# A nanobody against a papain-like protein from Prunus

How does a binder grip a surface that mixes greasy side chains, charges and bare backbone? Nonpolar groups gain from being covered, while polar groups need a partner to replace the water they lose. This site, on a Peptidase C1A papain C-terminal domain-containing protein from Prunus, poses both problems.

Target sequence: MAASQTVSINGYKDVPKNDENAMLQAVANQPISVAIDASGSTFQFYSSGVFTGTCGINLDHGVTAVGYGTSSDWTKYWLVKNSWGTGWGESGYVQRGIPAKEGLCGIAMEASYPTK

Starting nanobody: QVQLVESGGGSVQAGGSLRLSCVASGDISIIDMMGWFRQAPGKEREGVAALDRGGVPVYYADSVKGRFTVSLDNAKNTVYLQMNSLKPEDTALYYCAANYYRRLGGGYLKLEYYWGQGTQVTVSA

This is the structural model for those sequences.
Amino acid sequence: MAASQTVSINGYKDVPKNDENAMLQAVANQPISVAIDASGSTFQFYSSGVFTGTCGINLDHGVTAVGYGTSSDWTKYWLVKNSWGTGWGESGYVQRGIPAKEGLCGIAMEASYPTK
Amino acid sequence: QVQLVESGGGSVQAGGSLRLSCVASGDISIIDMMGWFRQAPGKEREGVAALDRGGVPVYYADSVKGRFTVSLDNAKNTVYLQMNSLKPEDTALYYCAANYYRRLGGGYLKLEYYWGQGTQVTVSA
Repeated sequence: MAASQTVSINGYKDVPKNDENAMLQAVANQPISVAIDASGSTFQFYSSGVFTGTCGINLDHGVTAVGYGTSSDWTKYWLVKNSWGTGWGESGYVQRGIPAKEGLCGIAMEASYPTK
Repeated sequence: QVQLVESGGGSVQAGGSLRLSCVASGDISIIDMMGWFRQAPGKEREGVAALDRGGVPVYYADSVKGRFTVSLDNAKNTVYLQMNSLKPEDTALYYCAANYYRRLGGGYLKLEYYWGQGTQVTVSA
């Protein structure tokens, strides 16, 4: 009466929600999928540097966080890959470590990574 | 309001060492990062080293990695910069800095800084 115990599948693991520290740990080991609110005009005009502008948390766009760092003016950032292809090409920098638990543009709200 | 008071600057020969200190006082609970910037004559001010709220180093300029160490004494609210193997290009006015998020309304947050007055470091060849 026991069903099949194991199926080999390519699954995902969620990063704890609204926890940029958990995101830092995950990104150190592999790229992670995140969702952001990309609907604001401030974000759509972003073309260079670290994005620090106004952003909501109404998630509507998937991007990949592939790294993190701190710029020479002490702005903390996520390095993200974005498929928009305008202004900032394949990559951009989104401010990290703001005092909102959701992160800028909601970047910490729905992070996950593939498991093997 | 946060006040930052630096000390420890001076003149040294190339290869020498100095230790800078910065005592923070006032409403220090609002601070996100603390550390050091520097400005050489005719150049833009640049970040040197920074700690996060937990006292963990999170930034070093490439030009100082392996030579400078930033650290925190929590009991004294004092941030240190140990500068070893100093070079003439390290000559600059060194500023203690602390940043915080200022709320601007509408959910917008802006990163702002408190600055010390600066302490001169001069490294002769």

Both chains are numbered sequentially, without an antibody numbering scheme. The site comprises the target's Thr70 to Lys76 stretch, which includes Trp74, and loops around Thr54 and Pro99. All structures here are computed, and their effects on binding are estimates that no experiment has tested. Each trial edits the baseline, meaning the best design so far.

## The Trp74 stretch and the Pro99 loop

The binder's Tyr59, in CDR2, lies against the target's Thr70, Ser71, Ser72 and Trp74. Does Y59T make the modelled binder less sticky?

Prediction: Yes, far less sticky. The variant has no reliable placement on the target. Threonine keeps a hydroxyl but probably cannot cover the surface that the ring spans. Tyr59 stays.

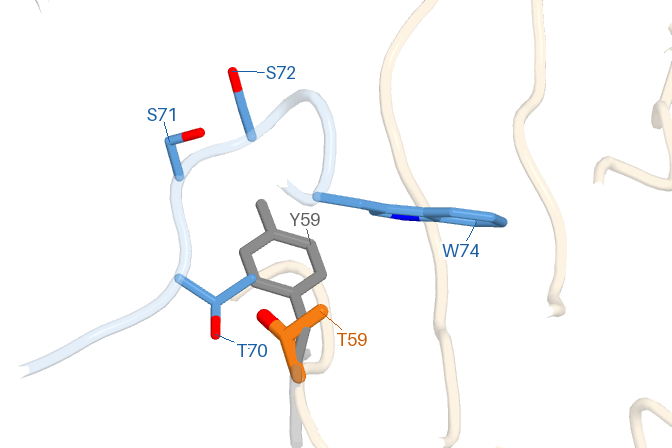
Y59T beside target Thr70, Ser71, Ser72 and Trp74, with the old side chain gray, the new one orange and target residues blue. Throughout, dashed lines are the polar contacts of just the one model drawn; only those that persist from model to model count as bonds in the text.

In CDR3, the binder's Tyr101 rests on the target's Ile98 and Pro99. If you tried Y101F, what would you anticipate for binding?

Prediction: An improvement. Phe101 keeps those contacts and adds target Gly97, while binder Leu109 now reaches Ile98. This nonpolar patch seems to suit a ring with no hydroxyl to accommodate. Y101F enters the baseline.

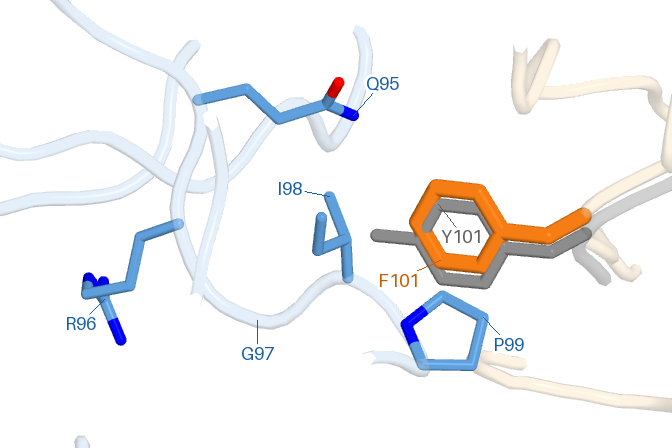
Y101F near target Gly97, Ile98 and Pro99.

The binder's Phe101 now covers target Gly97, Ile98 and Pro99. Does F101R reduce the predicted affinity?

Prediction: Yes, greatly. No convincing complex emerges. Arginine likely fails by bringing a flexible, charged chain to a greasy surface, so Phe101 remains.

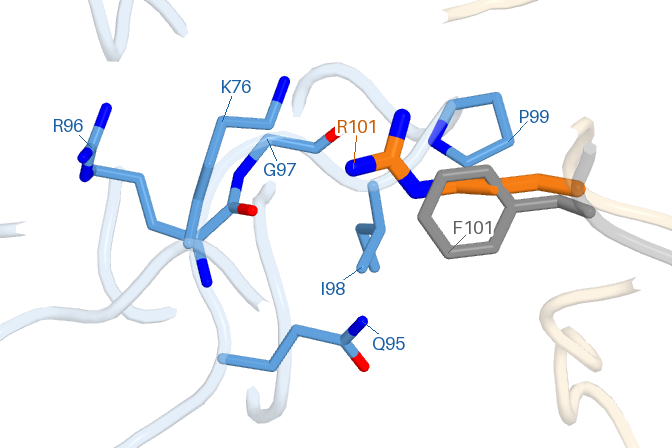
F101R overlaid on the baseline pose, near target Lys76, Gly97, Ile98 and Pro99.

The binder's Tyr113, also in CDR3, hydrogen-bonds to the backbone of target Asp73. Does the Y113P variant gain or lose affinity relative to the baseline?

Prediction: It loses a great deal, and its binding geometry becomes uncertain. Proline cannot donate a hydrogen bond and also constrains the backbone; either could explain the loss. Tyr113 is kept.

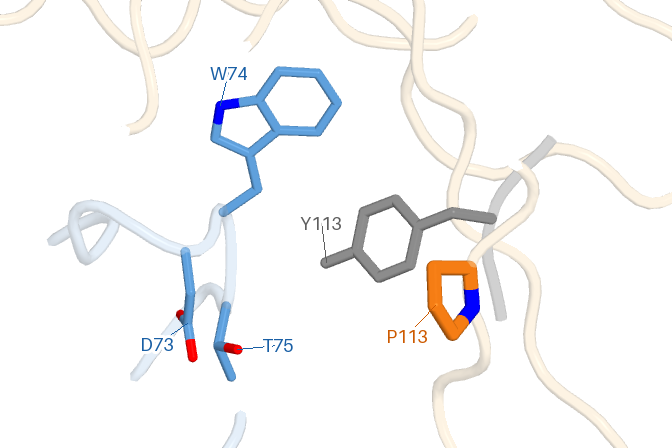
Y113P near target Asp73, Trp74 and Thr75.

## The binder's face around Trp74

The binder's Gly35, in CDR1, only grazes target Trp74. What does G35F do to the modelled interaction?

Prediction: It loosens it severely, leaving no dependable pose. Light contact need not mean spare room: a phenyl ring here may crowd Trp74 or the binder's own neighbouring residues. The baseline stands.

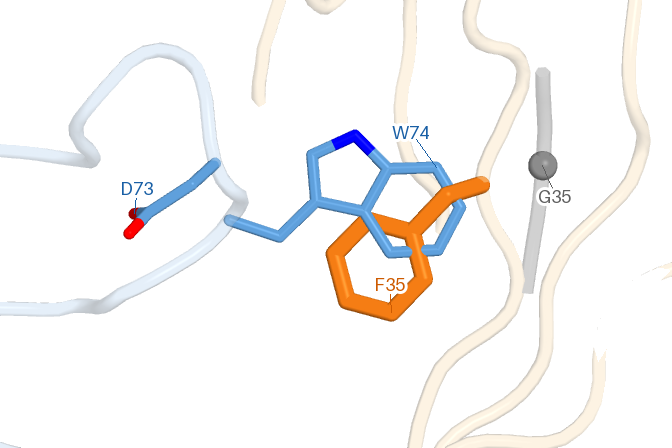
G35F overlaid on the baseline pose, beside target Asp73 and Trp74.

The binder's Asp32, in CDR1, forms a salt bridge with target Lys76, and its Ala50, in CDR2, touches Trp74. Is the D32S/A50L variant expected to be less sticky?

Prediction: Yes, much less, and it cannot be placed with confidence. Serine gives up the charge pairing, while leucine adds bulk against the tryptophan. Either or both could be responsible, and neither edit is kept.

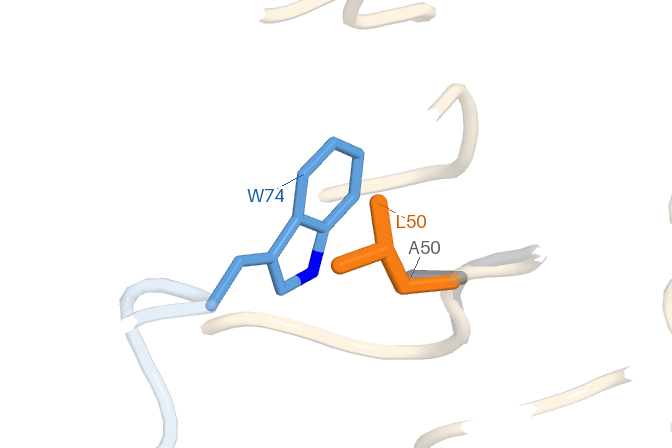
A50L, from the D32S/A50L variant, overlaid on the baseline pose beside target Trp74.

The baseline still pairs Asp32 with target Lys76 and has Gly35 just brushing Trp74. What would you anticipate for binding with D32Y/G35S?

Prediction: A steep decline, with no trustworthy arrangement of the two proteins. Tyrosine cannot form the salt bridge, and even serine may be too large at position 35. The paired edits leave the cause unresolved, and both are dropped.

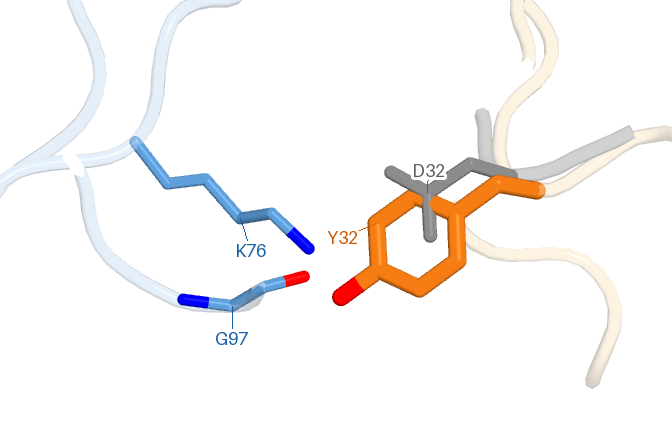
D32Y, from the D32Y/G35S variant, overlaid on the baseline pose near target Lys76 and Gly97.

## CDR3 and CDR1 across the site

The binder's Tyr108, in CDR3, leans on target Gly53 and Thr54. Does Y108L reduce the predicted affinity?

Prediction: No, it leaves it about as it is. Leu108 keeps the Thr54 contact and lets go of Gly53, suggesting that the ring contributes little that leucine cannot. With no clear gain, the baseline keeps Tyr108.

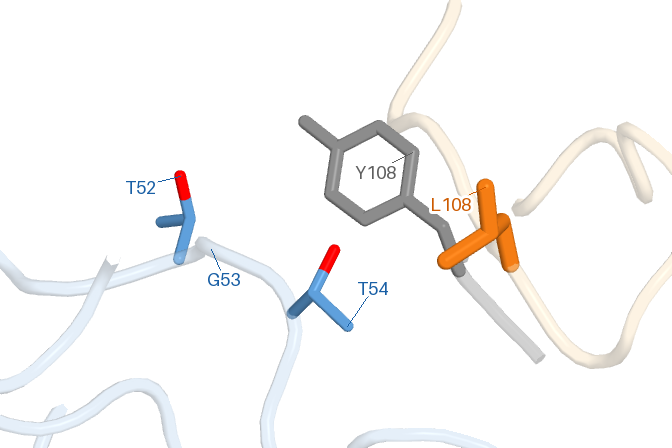
Y108L near target Thr52, Gly53 and Thr54.

Next door, the binder's Leu109 contacts target Ile98 and Pro99. Does the L109Y variant gain or lose affinity?

Prediction: It gains affinity. Tyr109 touches the same residues, so the contacts alone do not explain the gain. A flat ring may cover them better, as aromatic faces often sit well against proline. L109Y joins Y101F in the baseline.

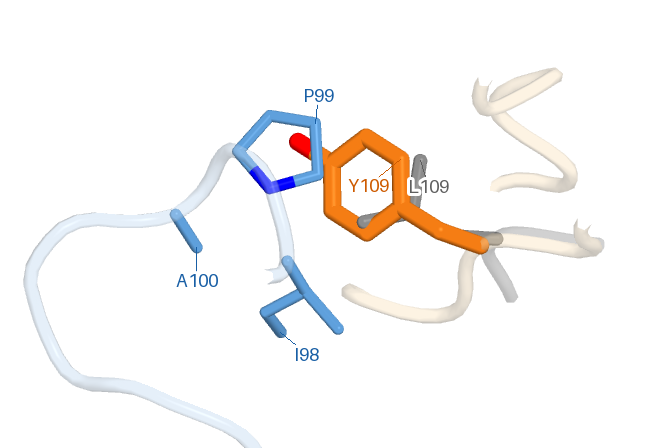
L109Y near target Ile98, Pro99 and Ala100.

The binder's Met33, in CDR1, packs against target Trp74 and Lys76, while Tyr108 still meets Gly53 and Thr54. What does M33L/Y108N do to the modelled interaction?

Prediction: It tightens it. Leu33 retains methionine's partners. Asn108 loses Gly53, keeps Thr54 and adds a hydrogen bond to the backbone of target Cys55. That bond may help, as may leucine's less flexible side chain, but neither edit is tested alone. Both are carried forward.

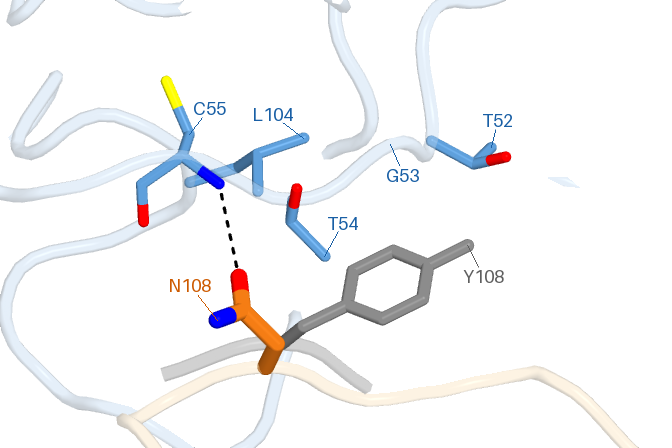
Y108N, from the M33L/Y108N variant, near target Gly53, Thr54 and Cys55.

## Side chains facing Trp74 and Pro99

The binder's Gly35 and its CDR3 residue Ala98 each make only glancing contact with target Trp74. Does G35M/A98I make the modelled binder less sticky?

Prediction: Yes, far less sticky, with no settled binding mode. Both edits add bulk near the tryptophan, so crowding is plausible, though this trial cannot say at which position. Neither is adopted.

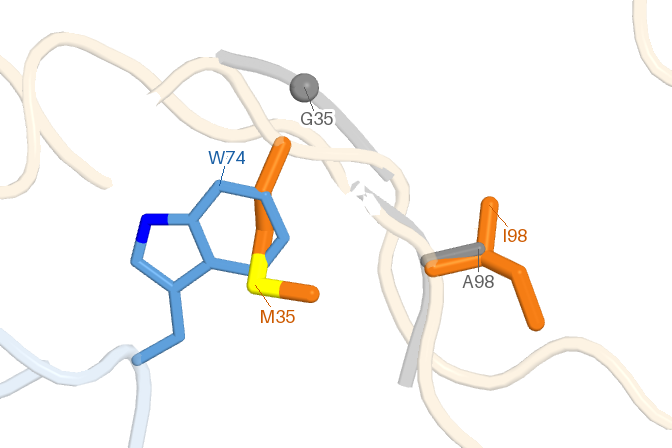
G35M/A98I overlaid on the baseline pose, beside target Trp74.

The binder's Gly35 thus remains at the fringe of target Trp74. If you tried G35M alone, what would you anticipate for binding?

Prediction: A large decline, again without a credible pose. Methionine at 35 is enough to do the damage, apparently finding no room despite its flexibility. The effect of A98I alone stays unknown, and Gly35 is retained.

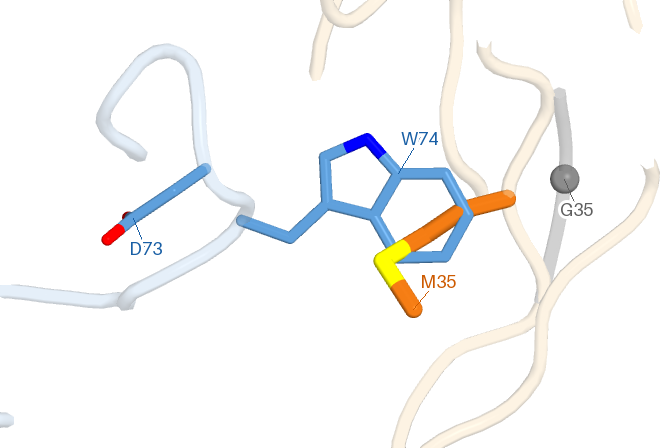
G35M overlaid on the baseline pose, beside target Asp73 and Trp74.

The binder's Phe101 still spans target Gly97, Ile98 and Pro99. Does F101L reduce the predicted affinity?

Prediction: Yes, it reduces it, though less drastically than arginine does. Leu101 holds on to Pro99 but loses Gly97 and Ile98. Being nonpolar seems insufficient without the ring's breadth, so Phe101 stays.

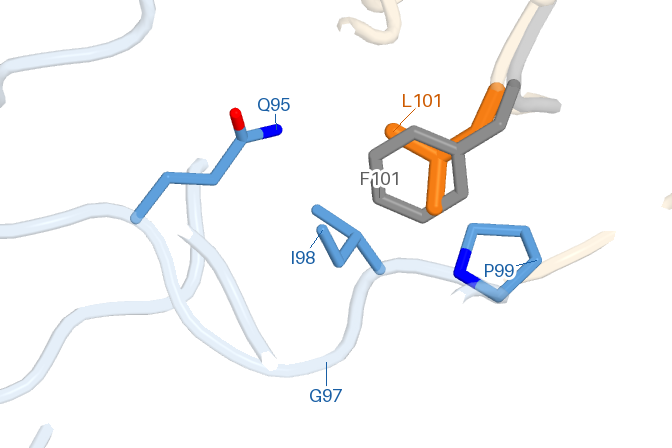
F101L near target Gln95, Gly97, Ile98 and Pro99.

The binder's Ala50 sets its methyl group against target Trp74. Does the A50Y variant gain or lose affinity?

Prediction: It loses heavily. Tyr50 packs against target Ser72 and Trp74, hydrogen-bonding to Trp74 and to the Ser72 backbone, and binder Asn99 and Tyr113 also come to touch Trp74. However, binder Val58 loses its backbone hydrogen bond to target Thr70, and binder Tyr59 loses Trp74. The large ring seems to win its contacts by displacing a better arrangement. Ala50 remains.

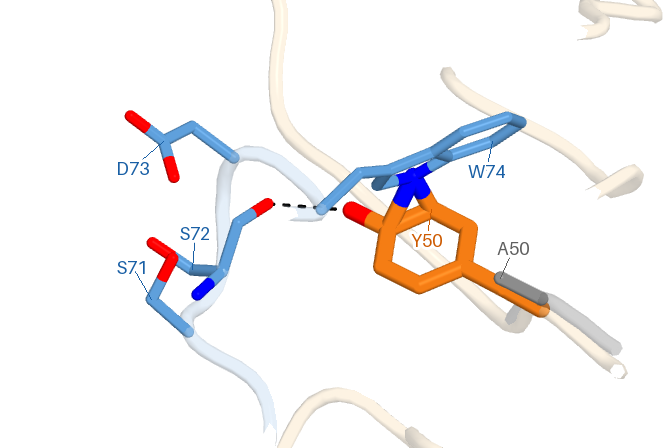
A50Y near target Ser71, Ser72, Asp73 and Trp74.

The binder's Gly35 offers target Trp74 only the lightest touch. What does G35N do to the modelled interaction?

Prediction: It loosens it sharply, and no well-defined complex results. Polar asparagine fares like phenylalanine and methionine, which suggests a lack of space or a need for glycine's backbone freedom. The baseline is unchanged.

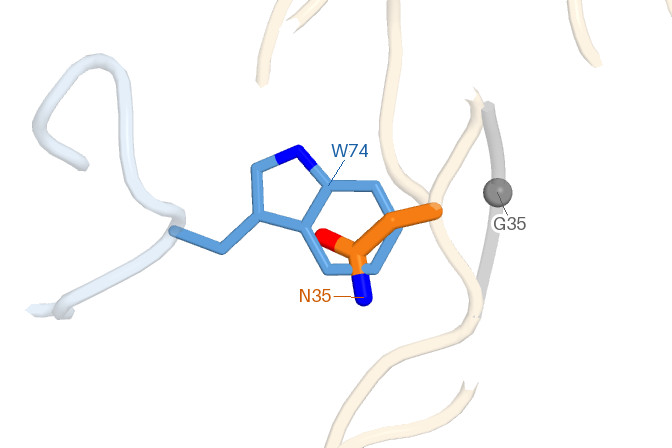
G35N overlaid on the baseline pose, beside target Trp74.

The binder's Ala50 still abuts target Trp74. Is the A50M variant expected to be less sticky?

Prediction: Yes, far less, and its position on the target is uncertain. Together with tyrosine and the leucine tried in a pair, methionine points to a tight size limit here. The edit is discarded.

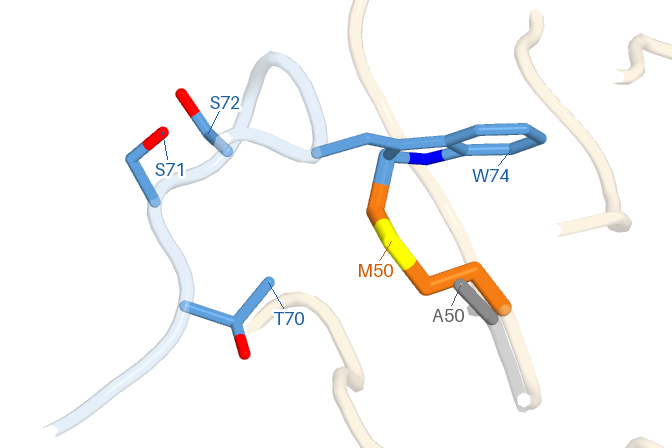
A50M near target Thr70, Ser71, Ser72 and Trp74.

## The whole interface

The best design carries M33L/Y101F/Y108N/L109Y. It is predicted to bind far better than the starting nanobody, although confidence in its modelled interface is only moderate.

Final sequence: QVQLVESGGGSVQAGGSLRLSCVASGDISIIDLMGWFRQAPGKEREGVAALDRGGVPVYYADSVKGRFTVSLDNAKNTVYLQMNSLKPEDTALYYCAANYFRRLGGGNYKLEYYWGQGTQVTVSA

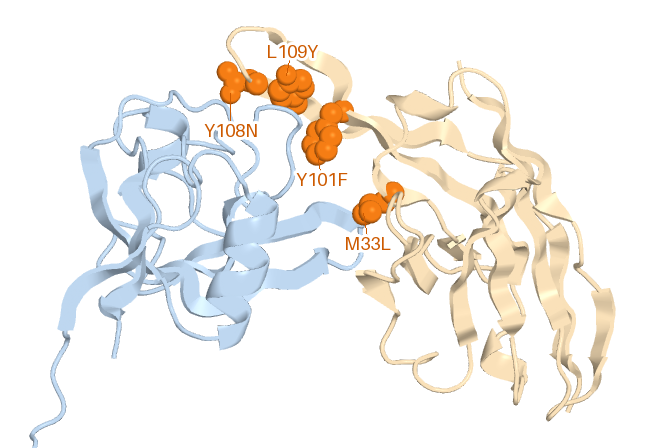
The final complex, with the target pale blue, the binder pale orange and side chains that differ from the start as orange spheres.

Around the target's Trp74, the predictions favor preserving the existing fit. Binder Leu33, Phe37, Tyr59 and Ala97 pack against it, with the broad ring at 59 preferred to threonine. Glycine at 35 and alanine at 50 appear to leave it the room it needs.

Nearby, the favored design keeps its polar links: binder Asp32 to target Lys76, Val58 to Thr70, and Tyr113 to the Asp73 backbone. The case for Asp32 is less certain, since it is only ever changed alongside another residue.

On the target's Ile98 and Pro99, the predictions favor aromatic rings, with phenylalanine at binder position 101 and tyrosine at 109. Position 108 is more tolerant, and asparagine there reaches the target's Cys55 backbone, though its predicted benefit cannot be separated from that of Leu33.

The predictions argue against added bulk at 35 or 50, arginine or leucine at 101, proline at 113, and new contacts that come at the cost of the established fit around Trp74.